Student: The target is a DUF3781 domain-containing protein from Cytophagales: MKTIEIIQKEQIRDLKFCKKEVLSDEMAIRRRNFDLMRAQALGNLLKSKVNITFETADEKAYQVNTTVWAVGTEFICLKSDIHIPINSIREVD

The starting nanobody is: EVQLVESGGGVVQPGGSLRLSCVASRIIFANQFFAWYRQTPGNQRDWLATIRNGDITDYADSVKGRFTVSRDNAKNTVYLQMNSLRPEDTALYYCRDSTYDYWGQGTLVTVSS

Backbone model:
């Protein structure tokens, strides 16, 4: 299993992403989408943080604990206008 | 798809003020997020401010207290009020649709004595 490095959201700006979908299971993709919509609702209503685990282009894994501000079509938006491609996200807790 | 057009840039003395406008090509909704960035030659774009629906705003430390982002959804427009301008604020200023990742062409601000 890949080692997951815990980072602060401001560090995400320096990371490089690729267009590869990191999940191979259709049910996992559906669950990720549900979890992101839930995280957006929690962030907007309660300012609650979630843990987002994601991969970068060099196949490293990272985790950030933060609030999801918006879920777009290809990206989620975090505070300070930080973006993560949805297809790079493995898990949202 | 949305197109964004910035305006309001120009030449201003240190300590002066400018208001930038960013007009979107179609109706913007309260749940859309917009941001302002600036760029100097040879550098990456620096994030300055973000506005989401309502009055939820966020600012970079370098501009906090001097810049104010606002929006008028009826006019499909996002604004950046820049006060107490300094020579280091000289840059090309960009508007970004943060929800869908669209960028404008930029408007130039020059602060010089």
């Amino acid at each position: 299993m890949k080692t997951i490095e815990i980072i602060q959201k401001e560090q995400i700006r320096d990371l490089k992403f690729c267009k590869k979908e990191v999940l191979s299971d259709e049910m996992a993709i559906r669950r990720r989408n549900f979890d992101l919509m839930r995280a957006q609702a929690l962030g907007n209503l309660l300012k609650s943080k979630v843990n987002i685990t994601f991969e970068t282009a060099d196949e490293k894994a990272y985790q950030v604990n933060t609030t999801v501000w918006a879920v777009g079509t290809e990206f989620i938006c975090l505070k300070s206008d930080i973006h993560i491609p949805i297809n790079s996200i493995r898990e949202v807790d | 798809e949305v197109q964004l057009v910035e305006s309001g840039g120009g030449v201003v003395q240190p300590g002066g003020s400018l208001r930038l406008s960013c007009v979107a090509s179609r109706i913007i909704f309260a749940n859309q997020f917009f941001a302002w960035y600036r760029q100097t030659p040879g550098n990456q774009r620096d994030w300055l401010a973000t506005i989401r629906n309502g009055d939820i705003t966020d600012y970079a430390d370098s501009v906090k207290g001097r810049f104010t982002v606002s929006r008028d959804n009826a006019k499909n427009t996002v604004y950046l009020q820049m006060n107490s301008l300094r020579p280091e604020d000289t840059a090309l200023y960009y508007c970004r649709d943060s929800t869908y990742d669209y960028w404008g062409q930029g408007t130039l601000v020059t602060v010089s004595s």

Tutor: Every structure and every verdict on binding here comes from prediction, not measurement.

Student: Numbering sequentially along each chain, the first step puts lysine in place of Thr50 and asparagine in place of Asp58, in the binder's CDR2. What happens?

Tutor: The modelled interaction gets weaker. Neither version has a reliable placement on the target, so contacts cannot explain why. The starting design stays.

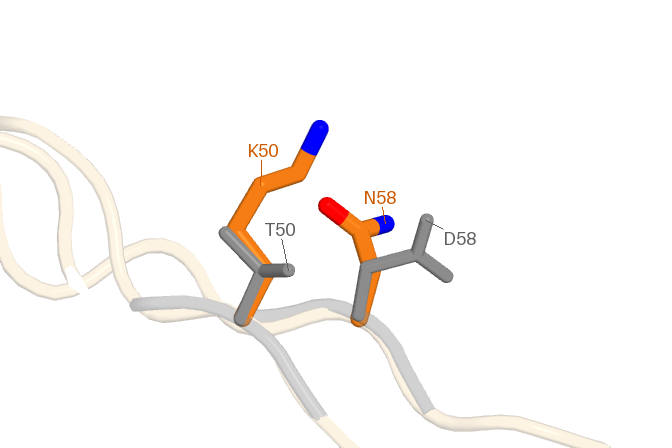
Lysine in place of Thr50 and asparagine in place of Asp58, with the old binder laid onto the new pose: old side chains gray, new ones orange, and no target residue (otherwise blue) near enough to draw. These views use one predicted model apiece and draw its polar contacts as dashes; the discussion ignores those that don't recur across predictions.

Student: What about asparagine in place of Thr50?

Tutor: That strengthens the modelled interaction, giving the best design so far. The binder now has a credible pose, with Asn50 against the target's Trp69 and Asp81, hydrogen bonding to both the side chain and backbone of Asp81. An amide can donate and accept hydrogen bonds, which may suit this spot.

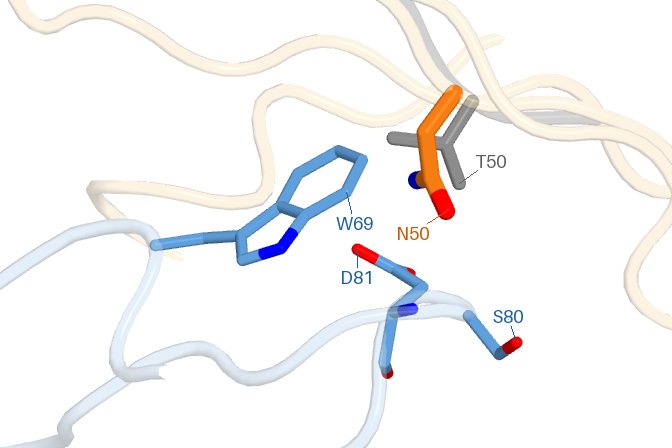
Asparagine in place of Thr50, with target residues Trp69, Ser80 and Asp81.

Student: Keeping that, how does lysine in place of Arg52 in CDR2 fare?

Tutor: The modelled interaction is about the same, so arginine stays. Both long, positive side chains hydrogen bond to the target's Asn44 and lie against its Trp69. Lysine adds a bond to the Trp69 backbone, without evident benefit.

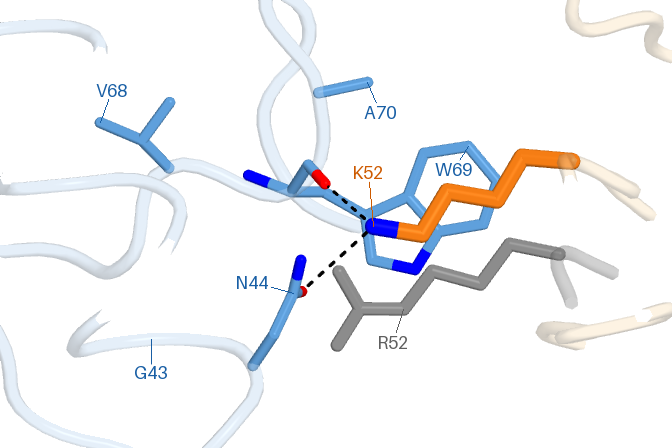
Lysine in place of Arg52, with target residues including Asn44 and Trp69.

Student: Next come leucine in place of Phe33 in CDR1, with threonine in place of Arg52 and methionine in place of Ile56 in CDR2.

Tutor: Together they make the modelled interaction stronger, and all are kept. Leu33 preserves contact with the target's Trp69 and Ala70. Thr52 still meets Trp69 but gives up the hydrogen bond to the target's Asn44, while Met56 reaches both residues, where isoleucine had no consistent contact. The binder's Asn50 loses its bonds to the target's Asp81. Better nonpolar packing around Trp69 may outweigh those losses, though this step cannot apportion the credit.

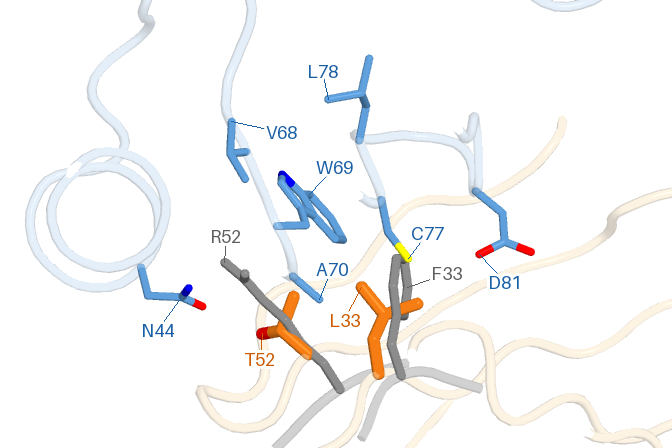
Leucine in place of Phe33 and threonine in place of Arg52, with target residues including Asn44, Trp69 and Ala70.

Student: And serine in place of Phe29 in CDR1, plus asparagine in place of Asp101 in CDR3?

Tutor: The modelled interaction gets stronger, and both carry forward. Neither position steadily touches the target before or after, but the binder's Asn50 recovers its hydrogen bonds to the target's Asp81. The effect may be indirect, and could come from either mutation.

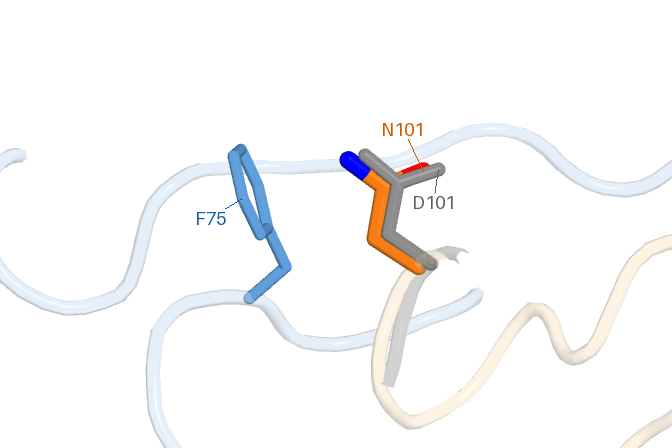
Asparagine in place of Asp101, with the target's Phe75.

Student: Suppose CDR2 takes threonine in place of Asn50, glycine in place of Asp55 and isoleucine in place of Thr57.

Tutor: The modelled interaction holds level, and the set is not adopted. Thr50 rests on the target's Trp69 instead of bonding to its Asp81, and the binder's Leu33 loses the target's Cys77. Position 55 stays out of contact, while 57 only grazes Trp69 either way. Gains and losses could be cancelling.

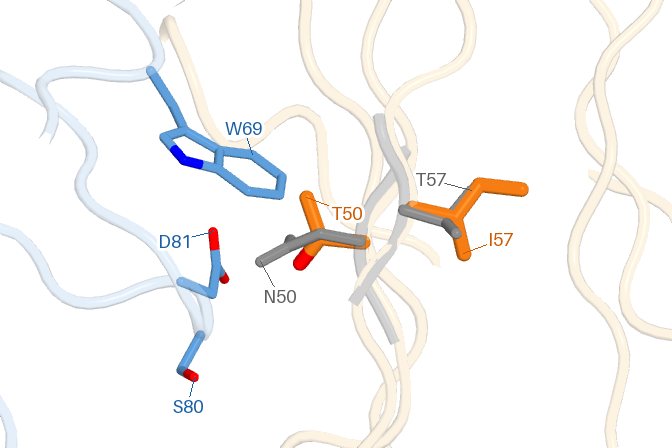
Threonine in place of Asn50 and isoleucine in place of Thr57, with target residues Trp69, Ser80 and Asp81.

Student: What does serine in place of Ala30 do?

Tutor: It leaves the modelled interaction essentially unchanged. Neither residue at this CDR1 position finds a lasting partner on the target, so the added hydroxyl seems to offer little. Alanine remains.

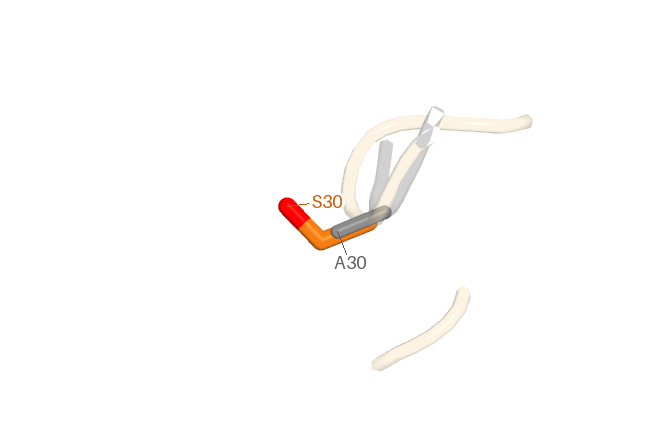
Serine in place of Ala30, with no target residue near enough to draw.

Student: How about tyrosine in place of Arg96, in CDR3?

Tutor: The modelled interaction becomes much weaker. In the best design so far, Arg96 forms a salt bridge with the target's Asp81. A neutral aromatic ring cannot replace that charge pairing, which may be why the variant has no dependable pose.

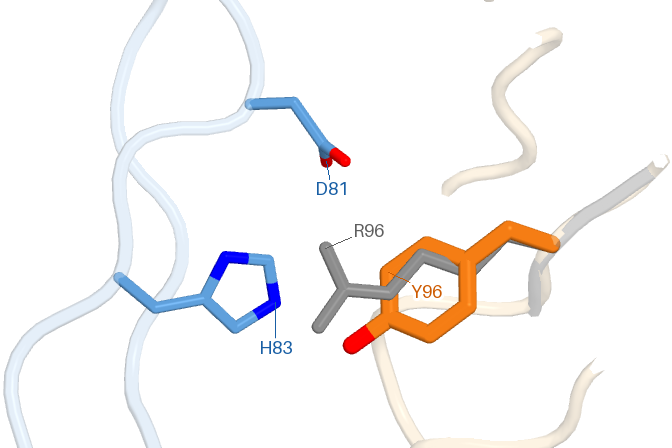
Tyrosine in place of Arg96, laid onto the earlier design's pose, with target residues Asp81 and His83.

Student: And glycine in place of Asp55, by itself?

Tutor: A stronger modelled interaction results, and this becomes the best design so far. Neither residue holds a target contact, but the binder's Asn50 gains packing against the target's Trp69. Glycine may let CDR2 bend more comfortably, or removing a negative charge may help. Its companions in the earlier combined step possibly masked the benefit.

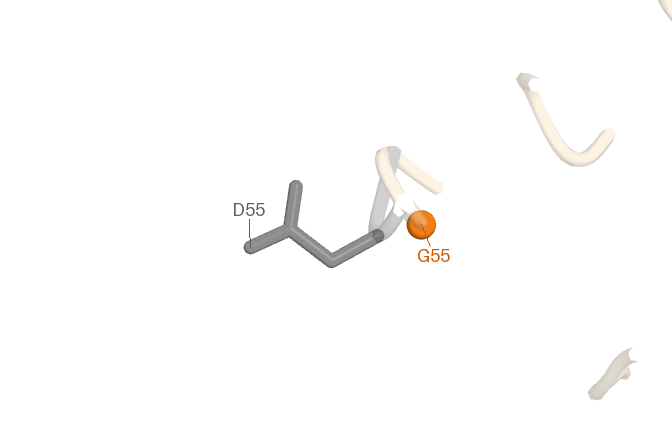
Glycine in place of Asp55, with no target residue close enough to show.

Student: From there, what follows from lysine in place of Asn50?

Tutor: The modelled interaction weakens sharply, and the binder can no longer be placed with confidence. Asn50, which stays, fits against the target's Trp69 and hydrogen bonds to its Asp81. Lysine might look attractive beside an aspartate, but it is probably too long here and cannot reproduce the amide's bonding geometry.

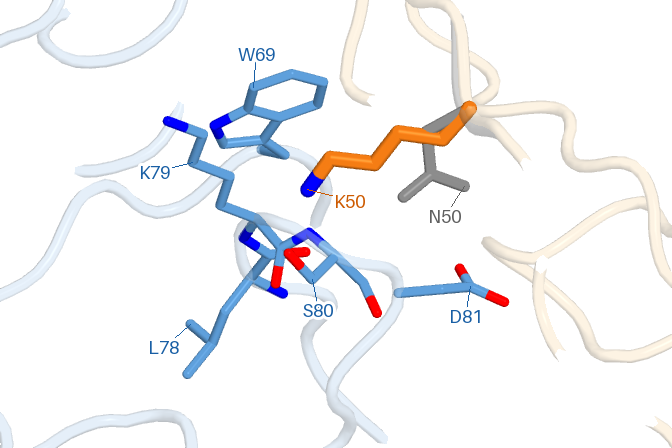
Lysine in place of Asn50, laid onto the earlier design's pose, with target residues including Trp69 and Asp81.

Student: What about asparagine in place of Asp58 together with glycine in place of Arg96?

Tutor: The pair makes the modelled interaction far weaker, with no trustworthy pose. The binder's Asp58 normally lies against the target's Trp69 and Lys79 and hydrogen bonds to the side chain and backbone of its Ser80. Asparagine removes the charge there, while glycine removes the salt bridge to the target's Asp81. Either could contribute, and neither is kept.

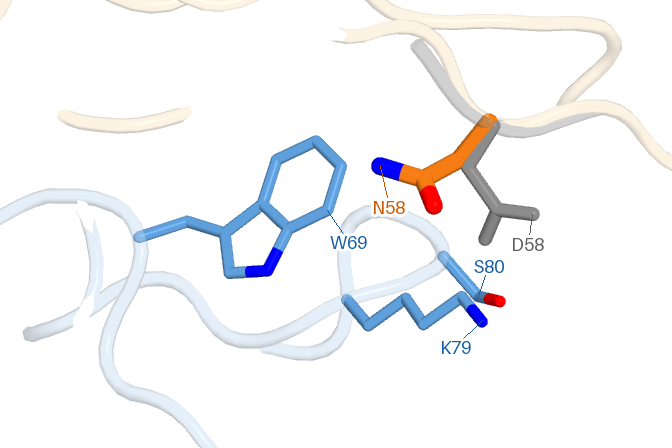
Asparagine in place of Asp58, laid onto the earlier design's pose, with target residues Trp69, Lys79 and Ser80.

Student: Does arginine in place of Ser98 in CDR3 change anything?

Tutor: The modelled interaction comes out about even. Ser98 hydrogen bonds to the target's Asp81 and, through its own backbone, to the target's His83. Arginine instead stretches along target residues Cys77 and Asp81, bonding to the backbones of Leu78, Ser80 and Ile82. Meanwhile the binder's Asn50 swaps its Asp81 contacts for a bond to the Ser80 backbone. It looks like an even trade, and serine stays.

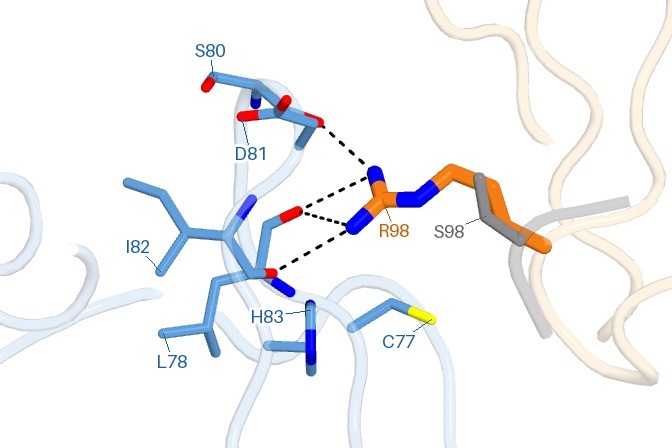
Arginine in place of Ser98, with target residues Cys77, Leu78, Ser80, Asp81, Ile82 and His83.

Student: Now take lysine in place of Asn31 in CDR1, and lysine in place of Arg96.

Tutor: The modelled interaction gets much weaker, so both are dropped. Position 31 loses its contact with the target's Gln40, and the binder's Thr99 leaves the target's Ala70. Lys96 still forms the salt bridge to the target's Asp81, so that pairing alone is not enough. Arginine's broader head may matter, but the mutations cannot be separated here.

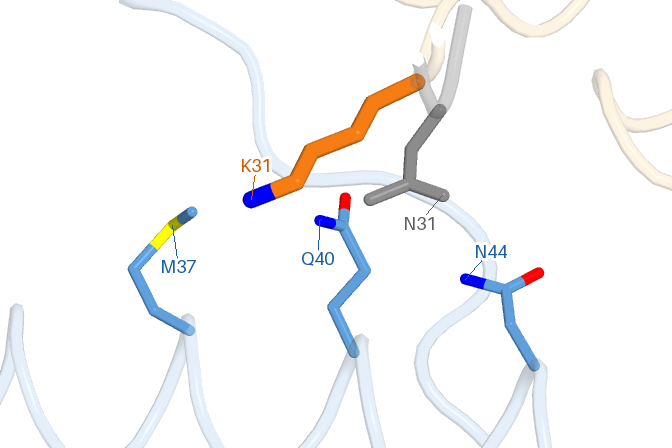
Lysine in place of Asn31, with target residues Met37, Gln40 and Asn44.

Student: And glutamine in place of Asn31, glutamine in place of Met56 and glutamate in place of Arg96?

Tutor: That set greatly weakens the modelled interaction and is discarded. The pose changes, with Gln31 meeting the target's Asn44 and Leu45 rather than its Gln40. Met56 had covered the target's Asn44, Lys47 and Trp69, whereas Gln56 just brushes its Asn33. Glu96 has no stable partner. Repulsion from the target's Asp81 is a plausible contributor, though it is not isolated.

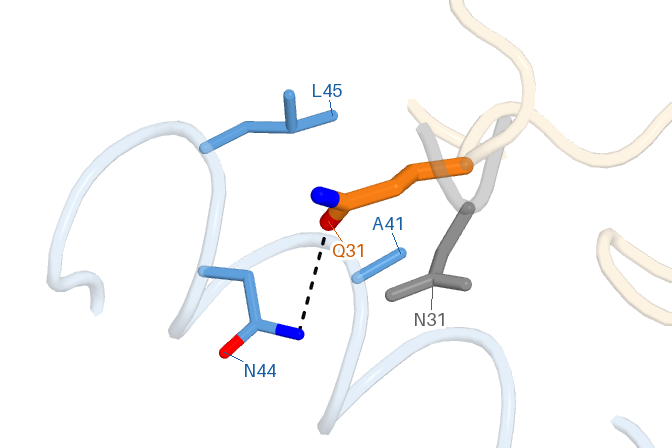
Glutamine in place of Asn31, with the old binder laid onto the new pose and target residues Ala41, Asn44 and Leu45.

Student: What happens with phenylalanine in place of Leu33, restoring the original residue?

Tutor: The modelled interaction is far weaker, so leucine stays. Both touch the target's Trp69, Ala70 and Cys77, but with phenylalanine the binder's Asn50 loses Trp69, and its Met56 loses the target's Asn44 and Lys47. The bulkier ring may push CDR2 out of position. This step does isolate leucine's value, at least in the present design.

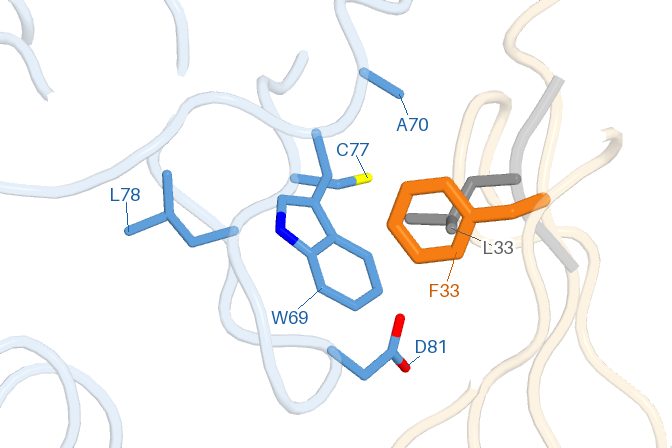
Phenylalanine in place of Leu33, with target residues including Trp69, Ala70 and Cys77.

Student: How does valine in place of Thr52 compare?

Tutor: It gives a weaker modelled interaction and is not kept. Threonine sits against the target's Trp69, while valine only skims that residue and the target's Asn44. The binder's Asn50 also loses its Trp69 contact and its bonds to the target's Asp81. Since valine is similar in size, threonine's hydroxyl may help position the loop.

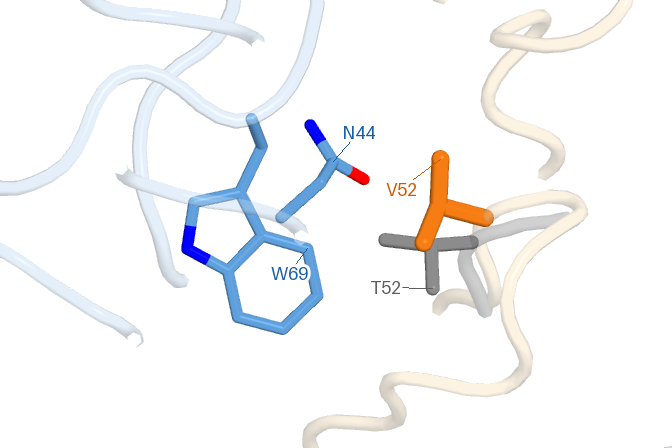
Valine in place of Thr52, with target residues Asn44 and Trp69.

Student: What of proline in place of Thr57 in CDR2, with phenylalanine in place of Tyr100 in CDR3?

Tutor: The modelled interaction weakens, and neither carries forward. Phe100 keeps tyrosine's contact with the target's Thr73 and adds its Gly72, while position 57 still hardly reaches its Trp69. However, the binder's Asn50 loses its bond to the target's Asp81 backbone, and Met56 slips off the target's Asn44. Proline might distort CDR2, but the missing tyrosine hydroxyl could also matter.

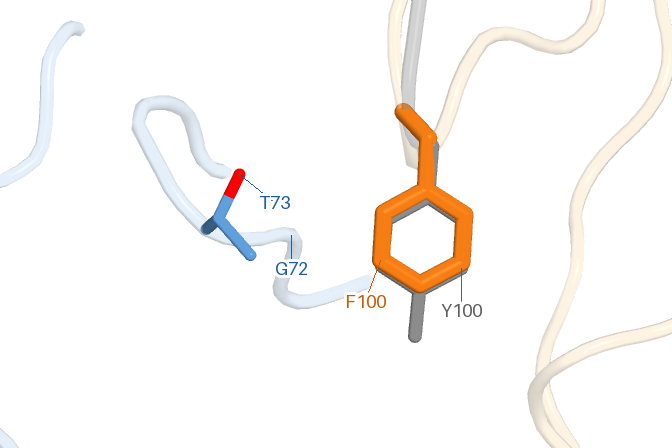
Phenylalanine in place of Tyr100, with target residues Gly72 and Thr73.

Student: And glutamate in place of Asn101?

Tutor: The modelled interaction gets much weaker. In the best design so far, Asn101 rests against the target's Phe75, and glutamate does too. The binder's Tyr100 loses the target's Thr73, while Asn31 in CDR1 gains a hydrogen bond to the target's Gln40. These shifts hardly explain so large a drop. Negative charge may be unwelcome here, consistent with the earlier gain when Asp101 was replaced alongside another mutation.

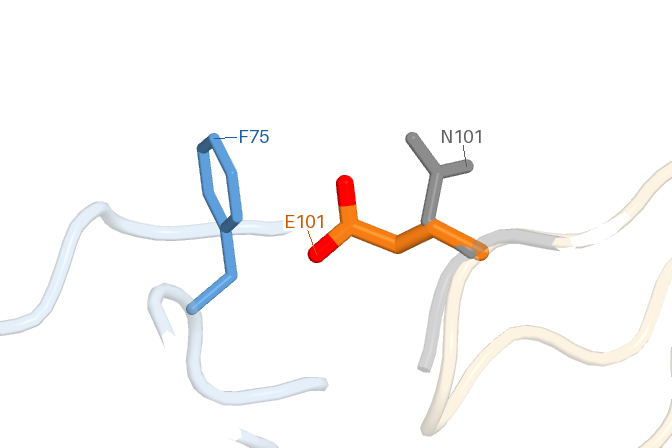
Glutamate in place of Asn101, with the target's Phe75.

Student: Which design is best overall?

Tutor: The one carrying Ser29, Leu33, Asn50, Thr52, Gly55, Met56 and Asn101. Its modelled interaction is far stronger than the starting design's, although the predicted interface is only moderately confident. Its sequence is: EVQLVESGGGVVQPGGSLRLSCVASRIISANQLFAWYRQTPGNQRDWLANITNGGMTDYADSVKGRFTVSRDNAKNTVYLQMNSLRPEDTALYYCRDSTYNYWGQGTLVTVSS

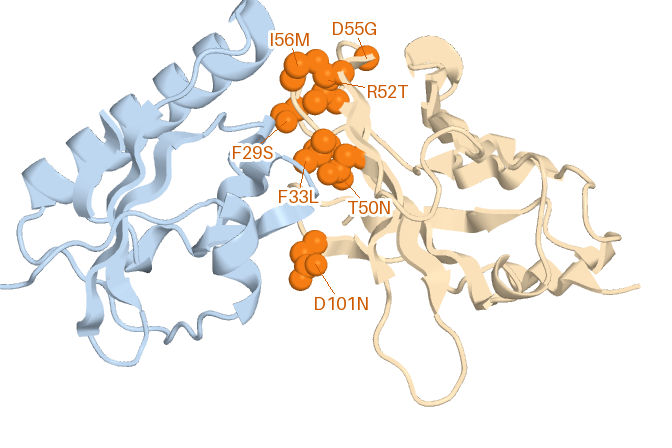
The final complex, with the target pale blue, the binder pale orange and side chains that differ from the start as orange spheres.

Student: So what does this target want from a binder?

Tutor: The predictions favor a polar network around the target's Asp81. The binder supplies a salt bridge from Arg96 and hydrogen bonds from Asn50, Ser98 and framework Tyr37, with Trp47 packed alongside and Asp58 bonding to the target's neighboring Ser80.

They also favor close packing around the target's Trp69, from the binder's moderately sized Leu33, small hydroxyl-bearing Thr52 and flexible Met56, with glycine at 55 apparently helping indirectly. In CDR3, Thr99, Tyr100 and neutral Asn101 cover the target's Ala70, Thr73 and Phe75.

In the binder, they disfavor lysine at 50, phenylalanine at 33, valine at 52 and glutamate at 101. Every variant that gives up Arg96, alone or with other mutations, has a much weaker modelled interaction.